# A nanobody against the helix and strand face of PurS

A surface that mixes charged side chains with exposed backbone is awkward to bind, because polar groups stripped of water need new partners. The site on PurS, a phosphoribosylformylglycinamidine synthase subunit from Methanobacteriaceae, posed this problem with a largely acidic helix lying beside a β-strand and a short loop. All structures and binding effects described here were computed, and only experiments could confirm them.

Target sequence: MDYNVEVKTSLKRGMLNPEASTIEKALALLNFEVKDTKTINIIQFTISADNKEDALAQVDEMCQKLLCNPVIHDYEINISEE

Starting nanobody: ELQLVESGGGLVQAGGSLTVSCAASGFTFRYTSMGWSRQAPGKERELVAMISSTGYANYADTVEGRFTISRDNAKNTLYLQMNSLKPEDTAMYYCVARVLRKDGDTITHTLYWGQGTQVTVSG

Structure prediction before any mutation:
């Protein structure tokens, strides 16, 4: 069966985020004051798997091997049948 | 019910080695990402290692090269081999299960911790 997958990844709280810091500094120079800026990466794809549990196991492995580092990132997986 | 029971902590000299283990029950261990976190006195808890269901490991920079996480899916047991121990490694070590929760099509992760096992590294 084919499954639609969405993976959202972000740095865990307390991790240094240079991109977010650069954005906040640039916005302050433009006279916009913001707080708690985060960056979120979203990756979407379709996979074939025997069932939803198999699809989830494959995607979780992808996250740990390539899509993020679970020691420093949080990630959320959304899976639906096509 | 989910249970995580750590063991193997103790006192060890700097430069020494120690293995801690975690017996897990109440969930499907072989599909669950597992890990170790630690908390030293006066510091925030930090994840030091994670291992996927198939054995792929990730480490914090502070322990990489010295610590090895491993799992035995047949025994529902998680291990952390700690080598070249330093006084800075002194902490309560917690087994962590990253358990999947389904809410419709959305999958979230919930972290569960055990009671911990104390590792003390004397200088």
């Amino acid at each position: 069966m084919d499954y639609n997958v969405e993976v959202k990844t972000s740095l865990k709280r307390g991790m240094l985020n240079p991109e977010a810091s650069t954005i906040e500094k640039a916005l302050a120079l433009l006279n916009f004051e913001v707080k708690d800026t985060k960056t979120i990466n979203i990756i979407q794809f379709t996979i074939s798997a025997d069932n939803k549990e198999d699809a989830l196991a494959q995607v979780d492995e992808m996250c740990q091997k390539l899509l993020c580092n679970p020691v420093i990132h949080d990630y959320e997986i959304n899976i639906s049948e096509e | 019910e989910l249970q995580l029971v750590e063991s193997g902590g103790g006192l060890v000299q700097a430069g020494g080695s120690l293995t801690v283990s975690c017996a897990a029950s109440g969930f499907t261990f072989r599909y669950t990402s597992m890990g170790w976190s630690r908390q030293a006195p006066g510091k925030e808890r930090e994840l030091v290692a994670m291992i996927s269901s198939t054995g792929y490991a990730n480490y914090a920079d502070t322990v990489e090269g010295r610590f090895t996480i491993s799992r035995d899916n047949a025994k529902n047991t998680l291990y952390l081999q700690m080598n070249s121990l330093k006084p800075e490694d002194t902490a309560m070590y917690y087994c962590v299960a990253r358990v999947l929760r389904k809410d419709g099509d959305t999958i979230t992760h919930t972290l569960y911790w055990g009671q911990g096992t104390q590792v003390t590294v004397s200088g």

Numbering is sequential along each chain, and residues belong to the nanobody unless marked as the target's. Each design was compared with the parent sequence, the best one up to that point.

## Ser33→Phe + Ser53→Gly

Ser33→Phe + Ser53→Gly was predicted to be unfavorable for binding. Ser33 in CDR1 had hydrogen-bonded to Gln64 on the target helix, while Ser53 in CDR2 only grazed target Glu61. The variant could not be placed reliably. Phenylalanine cannot supply that bond and glycine may loosen the loop, so either could have contributed.

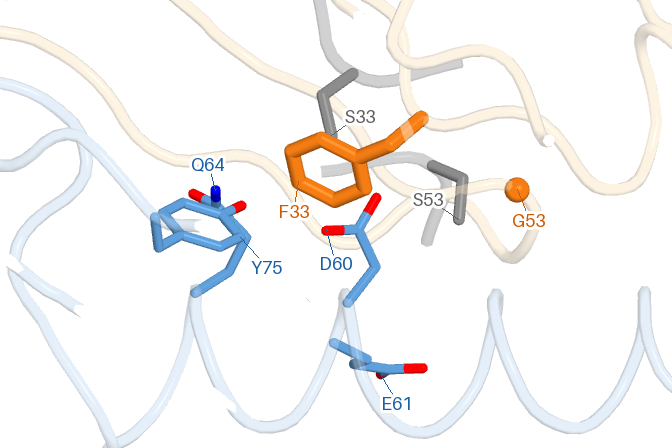
Ser33→Phe + Ser53→Gly near target Glu61 and Gln64, with old side chains gray, new ones orange and target residues blue. The close-ups each come from a single predicted structure, whose polar contacts are dashed; the text goes by what most predictions agree on, which may be fewer bonds.

## Arg30→Ser + His109→Pro

Carrying Arg30→Ser + His109→Pro, the binder was about unchanged in predicted binding, and the parent sequence stayed. Position 30 had no stable contact either way. In CDR3, proline rested against target Tyr75 as histidine had, while Leu100 reached target Asp60 and Arg98 left target Tyr75.

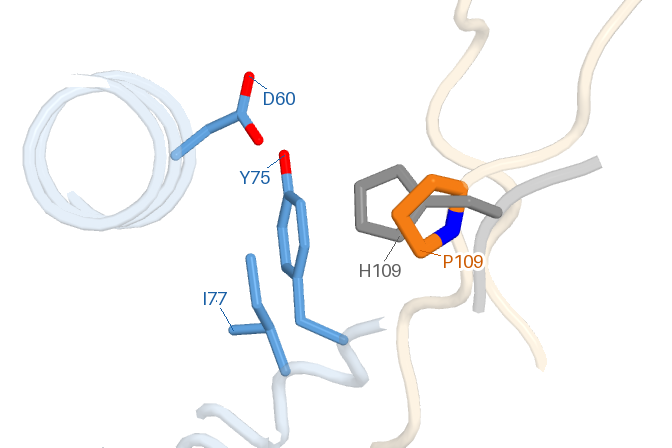
His109→Pro near target Asp60, Tyr75 and Ile77.

## Ser52→Arg + Arg98→Met

Computed against the parent sequence, Ser52→Arg + Arg98→Met was negative for binding. Ser52 had hydrogen-bonded to target Glu61 and, through its backbone, to target Gln64, and Arg98 had lain against target Tyr75. No dependable pose emerged. Arginine may be too long for the serine's niche, although the second mutation clouds that reading.

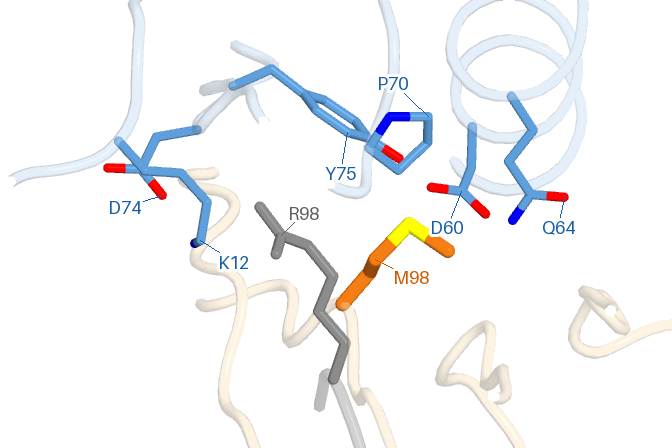
Arg98→Met near target Asp60, Gln64 and Tyr75.

## Tyr56→Arg + Thr106→Val

Taken as a pair, Tyr56→Arg + Thr106→Val appeared to disfavor binding in the model and left the pose uncertain. Tyr56 had covered target Gln64 and Lys65, where arginine would bring like charges together. Valine, for its part, lacks the hydroxyl with which Thr106 had bonded to target Asn78.

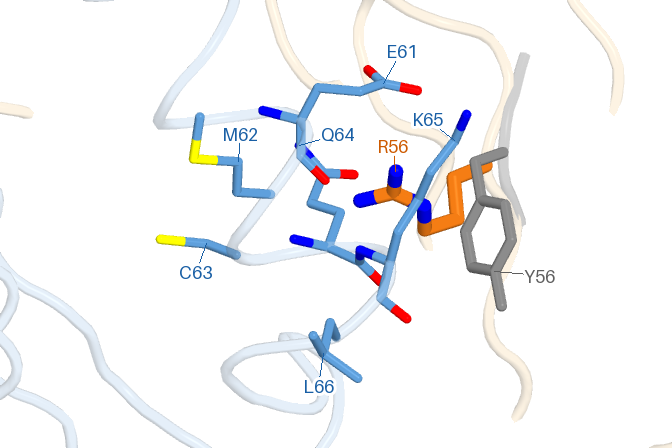
Tyr56→Arg overlaid on the parent pose, near target Gln64 and Lys65.

## Ser52→Glu + Gly104→Tyr

Upon Ser52→Glu + Gly104→Tyr, the complex was predicted to form less readily, with no settled geometry. Glutamate would put an acid beside target Glu61, the serine's former partner. Gly104 had only brushed target Lys52, but a bulky ring there might constrain CDR3.

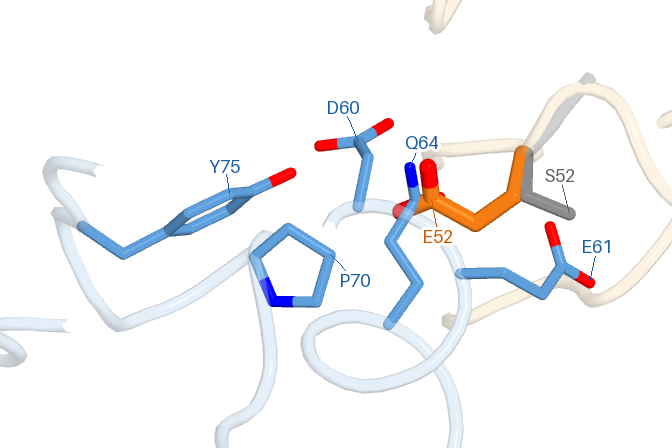
Ser52→Glu overlaid on the parent pose, near target Glu61 and Gln64.

## Ser33→Ala + Tyr56→Phe

Ser33→Ala + Tyr56→Phe was computed to be unfavorable for binding. Each mutation removed a hydroxyl, one bonded to target Gln64 and the other on the ring lying over target Gln64 and Lys65. Losing the serine's bond is a plausible cause, but the pose was unreliable and the effects could not be separated.

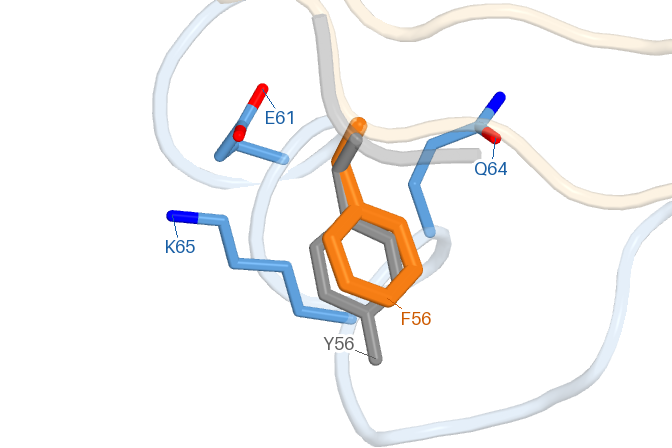
Tyr56→Phe near target Glu61, Gln64 and Lys65.

## Ile107→Trp + Thr108→Ser

Carrying Ile107→Trp + Thr108→Ser, the binder was greatly improved in predicted binding and became the parent sequence. Ile107 had touched target Leu56, Ile77 and Ile79, pairing its backbone with target Ile77. Trp107 paired with target Ile79 instead and lay against it and target Lys52. Where Thr108 had made no lasting contact, Ser108 hydrogen-bonded to target Asn78 and the backbone of target Ile77.

CDR3 had apparently slid along the target strand into a new register. Tyr31 also gained target Asp54 and Ala57, and Leu100 gained target Lys52, while Thr106 lost its packing against target Asn78. The benefit may have come from this whole rearrangement.

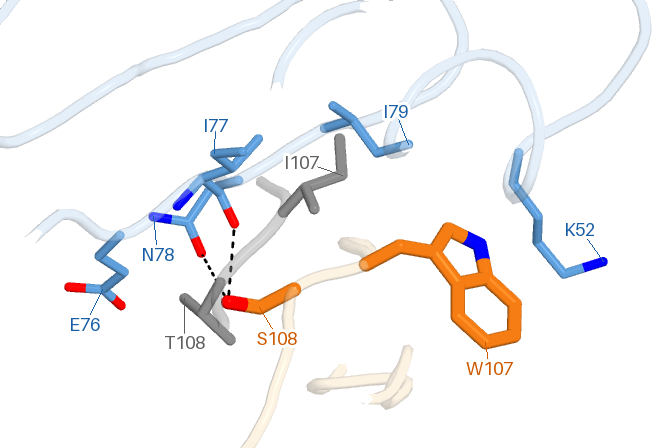
Ile107→Trp + Thr108→Ser near target Lys52, Ile77, Asn78 and Ile79, with the old binder overlaid on the new pose.

## Tyr56→Phe + His109→Lys

Computed against the new parent sequence, Tyr56→Phe + His109→Lys was strongly negative for binding. His109 had been lying along target Glu76 and Ile77 and bonding to the latter's backbone, a fit that flexible lysine may not reproduce. No trustworthy pose resulted, and removing the Tyr56 hydroxyl near target Gln64 and Lys65 may also have mattered.

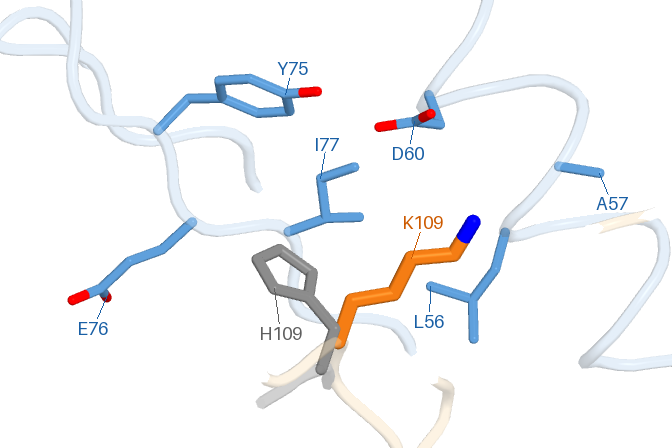
His109→Lys near target Asp60, Glu76 and Ile77.

## Tyr56→Glu + His109→Ile

Taken together, Tyr56→Glu + His109→Ile appeared to disfavor modelled binding severely, leaving the binder's position unresolved. Glutamate offers no ring to cover target Gln64 and Lys65 and adds charge near an acidic helix. Isoleucine has no polar side-chain group to bond to the backbone of target Ile77.

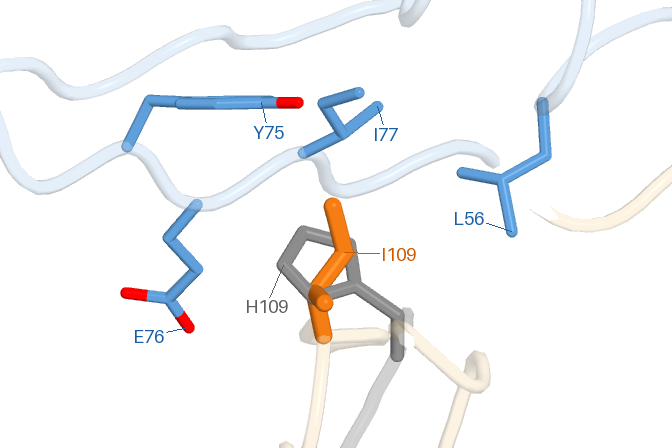
His109→Ile overlaid on the parent pose, near target Glu76 and Ile77.

## Ser108→Lys + His109→Trp

Upon Ser108→Lys + His109→Trp, the complex was expected to form less readily. Lys108 merely leaned on target Asn78, and Trp109 spread across target Leu56, Asp60, Tyr75 and Ile77. Both positions lost their hydrogen bonds to the strand, and Arg98 lost a salt bridge to target Asp60. Broader packing apparently did not repay those polar losses.

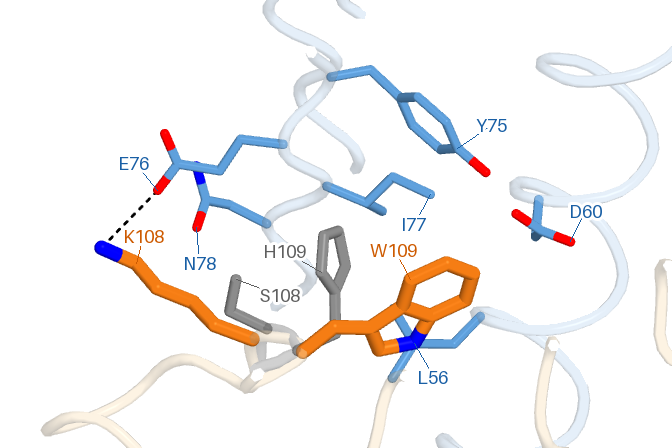
Ser108→Lys + His109→Trp near target Leu56, Asp60, Ile77 and Asn78.

## Lys102→Glu + Trp107→Ile

Lys102→Glu + Trp107→Ile was predicted to be favorable for binding and was carried forward. Lys102 had lacked a steady partner, whereas Glu102 formed a salt bridge with target Lys52, a plausible source of the gain. Thr106 again touched target Asn78. The restored Ile107 kept the tryptophan's contacts, including backbone pairing with target Ile79. The shifted register therefore did not need the large ring, which suggests that Ser108 supported it.

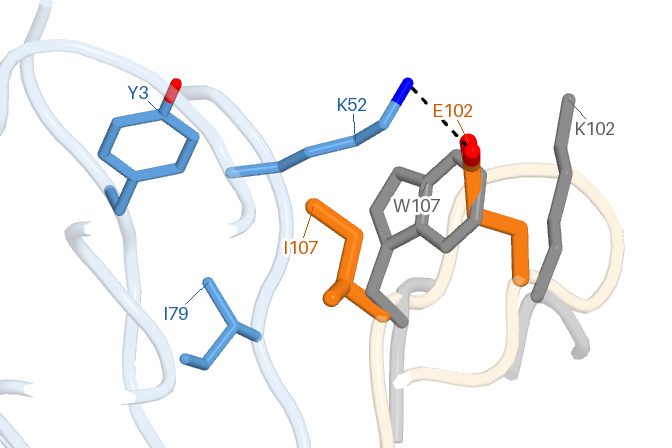
Lys102→Glu + Trp107→Ile near target Tyr3, Lys52 and Ile79.

## Tyr31→Leu + His109→Pro

Carrying Tyr31→Leu + His109→Pro, the binder was badly impaired in predicted binding. Leu31 gave up the tyrosine's contacts with target Glu53, Asp54 and Ala57. Pro109 lost the bond to target Ile77, and Ile107 and Ser108 lost theirs to the strand backbone. Proline, which donates no hydrogen bond, had been tolerated earlier, perhaps because His109 then provided only packing.

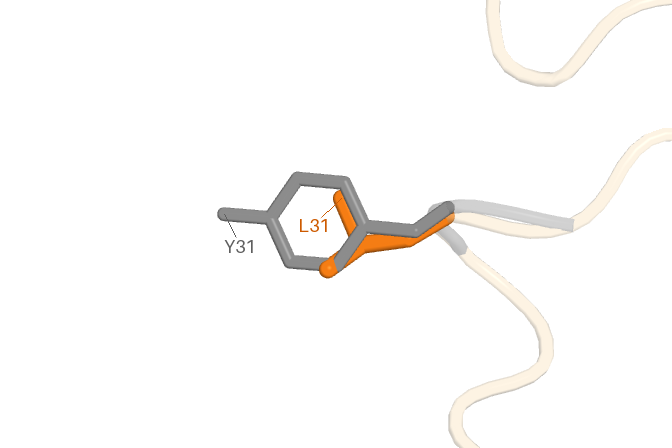
Tyr31→Leu, with the old binder overlaid on the new pose and no target residue close enough to draw.

## Tyr31→Ala + Asn58→Phe

The computed outcome of Tyr31→Ala + Asn58→Phe was strongly negative for binding, with no credible pose. Alanine would cover little of the helix surface that Tyr31 had occupied. Asn58 had sat against target Pro70 and bonded to the backbone of target Gln64, a bond that a phenyl ring cannot make.

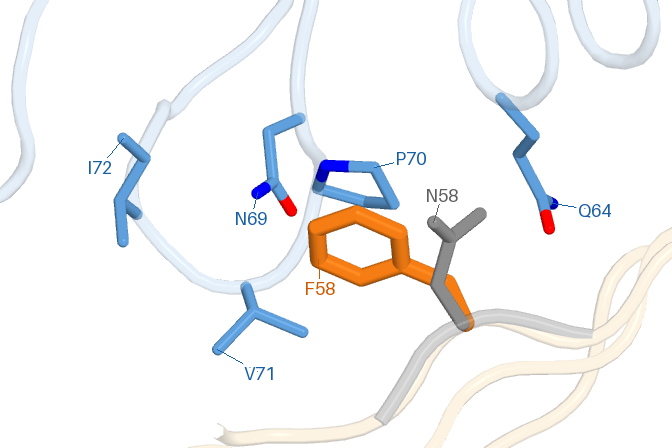
Asn58→Phe overlaid on the parent pose, near target Gln64, Asn69 and Pro70.

## Met50→Ser + Arg98→Phe

As a pair, Met50→Ser + Arg98→Phe appeared to disfavor predicted binding heavily. Position 50 traded packing against target Pro70 for a hydrogen bond to target Gln64. Phe98 still touched target Tyr75 but lost the arginine's hydrogen bonds to it and the salt bridge to target Asp60. Depriving that carboxylate of a countercharge was probably costly.

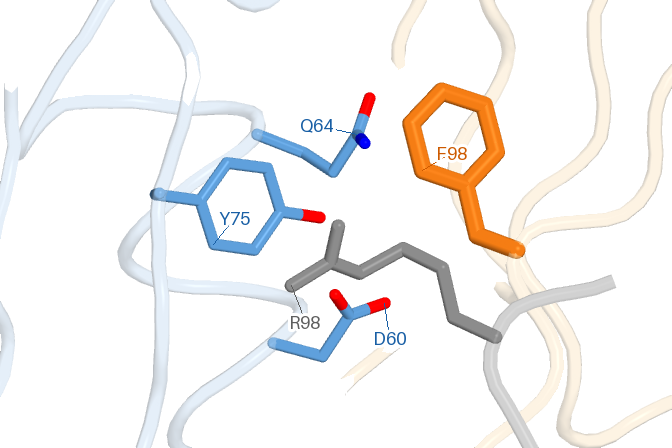
Arg98→Phe near target Asp60, Gln64 and Tyr75.

## Ser33→Lys + Ile107→Met

Upon Ser33→Lys + Ile107→Met, the modelled complex formed far less readily and had no well-defined arrangement. Ser33 had bonded to target Asp60 and Gln64, in a space perhaps too tight for lysine despite its suitable charge. Methionine may also have fitted less snugly than isoleucine against target Lys52 and Ile79.

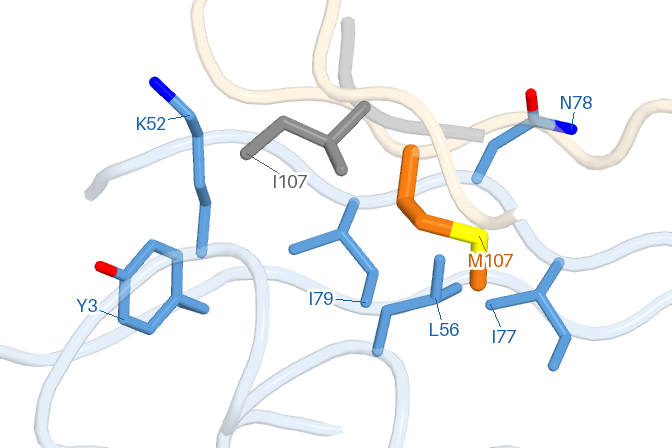
Ile107→Met overlaid on the parent pose, near target Lys52 and Ile79.

## Thr28→Asn + Tyr31→Phe

Thr28→Asn + Tyr31→Phe was roughly neutral for predicted binding and was not kept. Asn28 preserved the threonine's hydrogen bond and packing with target Glu53. Phe31 also stayed on that glutamate but released target Asp54 and Ala57, suggesting that those contacts were dispensable while an aromatic ring remained.

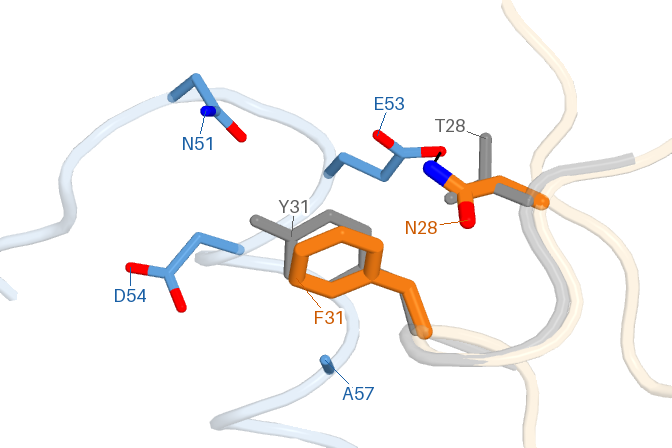
Thr28→Asn + Tyr31→Phe near target Glu53, Asp54 and Ala57.

## Tyr31→Leu + Ser108→Arg

Carrying Tyr31→Leu + Ser108→Arg, the binder fell far below the parent sequence in computed binding. Leu31 retained only target Glu53. Arg108 skimmed target Glu76 and Ile77 without the serine's hydrogen bonds, and Ile107 and His109 lost their bonds to the strand backbone. The long side chain may have disrupted the whole segment.

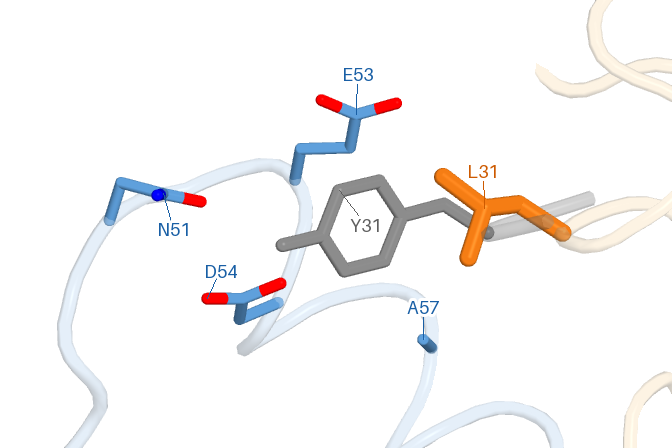
Tyr31→Leu near target Glu53, Asp54 and Ala57.

## Tyr31→Leu + Ser108→Thr

Computed against the parent sequence, Tyr31→Leu + Ser108→Thr was sharply negative for binding. Leu31 had no persistent contact, and Thr28 lost its bond to target Glu53. Thr108 rested on target Glu76 without the serine's bonds, and Ile107 no longer paired with target Ile79. Threonine's extra methyl may hinder this register, as the starting design also suggested, though Leu31 could share the blame.

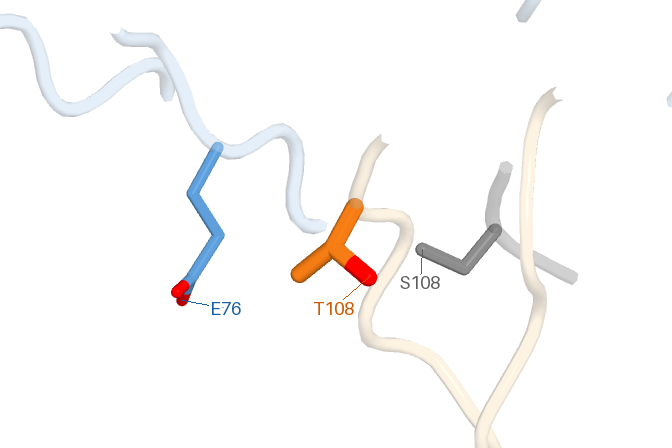
Ser108→Thr near target Glu76, with the old binder overlaid on the new pose.

## Tyr31→Arg + Asp105→Val

Taken together, Tyr31→Arg + Asp105→Val appeared to disfavor binding strongly in the model. Arg31 replaced ring packing with salt bridges to target Glu53 and Asp54, and Val105 settled against target Ser80, which aspartate had scarcely reached. These gains do not explain the result. More may have been lost when Thr28 stopped bonding to target Glu53, Leu100 left that residue, and Ser108 lost its bond to target Ile77.

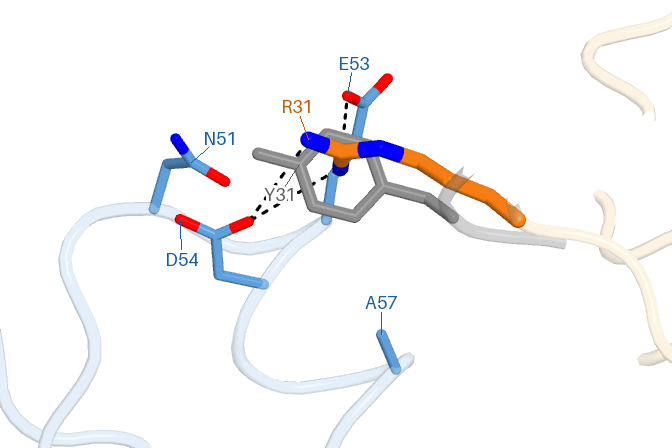
Tyr31→Arg near target Glu53, Asp54 and Ala57.

## What PurS wants from a binder

The best design came from the Lys102→Glu + Trp107→Ile step and differed from the start only by Lys102→Glu + Thr108→Ser. Its predicted binding was far better than the start's, and its interface was modelled with moderate confidence.

Final nanobody: ELQLVESGGGLVQAGGSLTVSCAASGFTFRYTSMGWSRQAPGKERELVAMISSTGYANYADTVEGRFTISRDNAKNTLYLQMNSLKPEDTAMYYCVARVLREDGDTISHTLYWGQGTQVTVSG

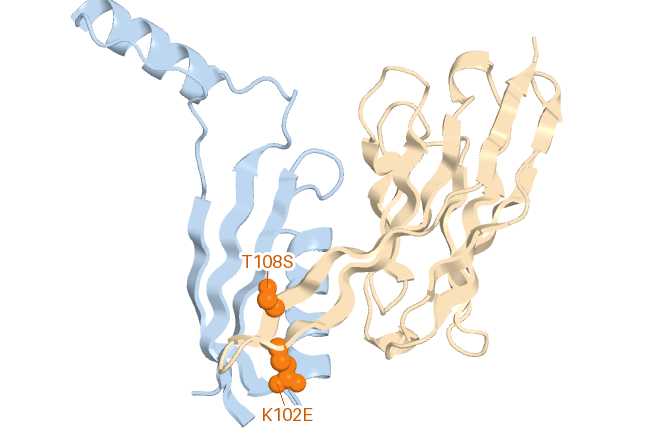
The final complex, with the target pale blue, the binder pale orange and side chains that differ from the start as orange spheres.

Because the mutations came in pairs, preferences at single positions remain inferences. Along the strand, the predictions favor a CDR3 that hydrogen-bonds to the backbone of target Ile77 and Ile79. That meant a hydrophobic isoleucine or tryptophan at 107, a small serine at 108 and histidine at 109, with an acid at 102 facing target Lys52.

Along the helix, they favor an aromatic ring at 31, tyrosine at 56, and compact polar residues at 33, 52 and 58 to bond with target Asp60, Glu61 and Gln64. Arg98 links target Asp60 to target Tyr75, and Met50 covers target Pro70.

The predictions argue against putting bulky or charged residues in place of the interface serines, and against removing the rings at 31 and 56. Above all, they disfavor extra packing or salt bridges gained at the expense of hydrogen bonds to the strand.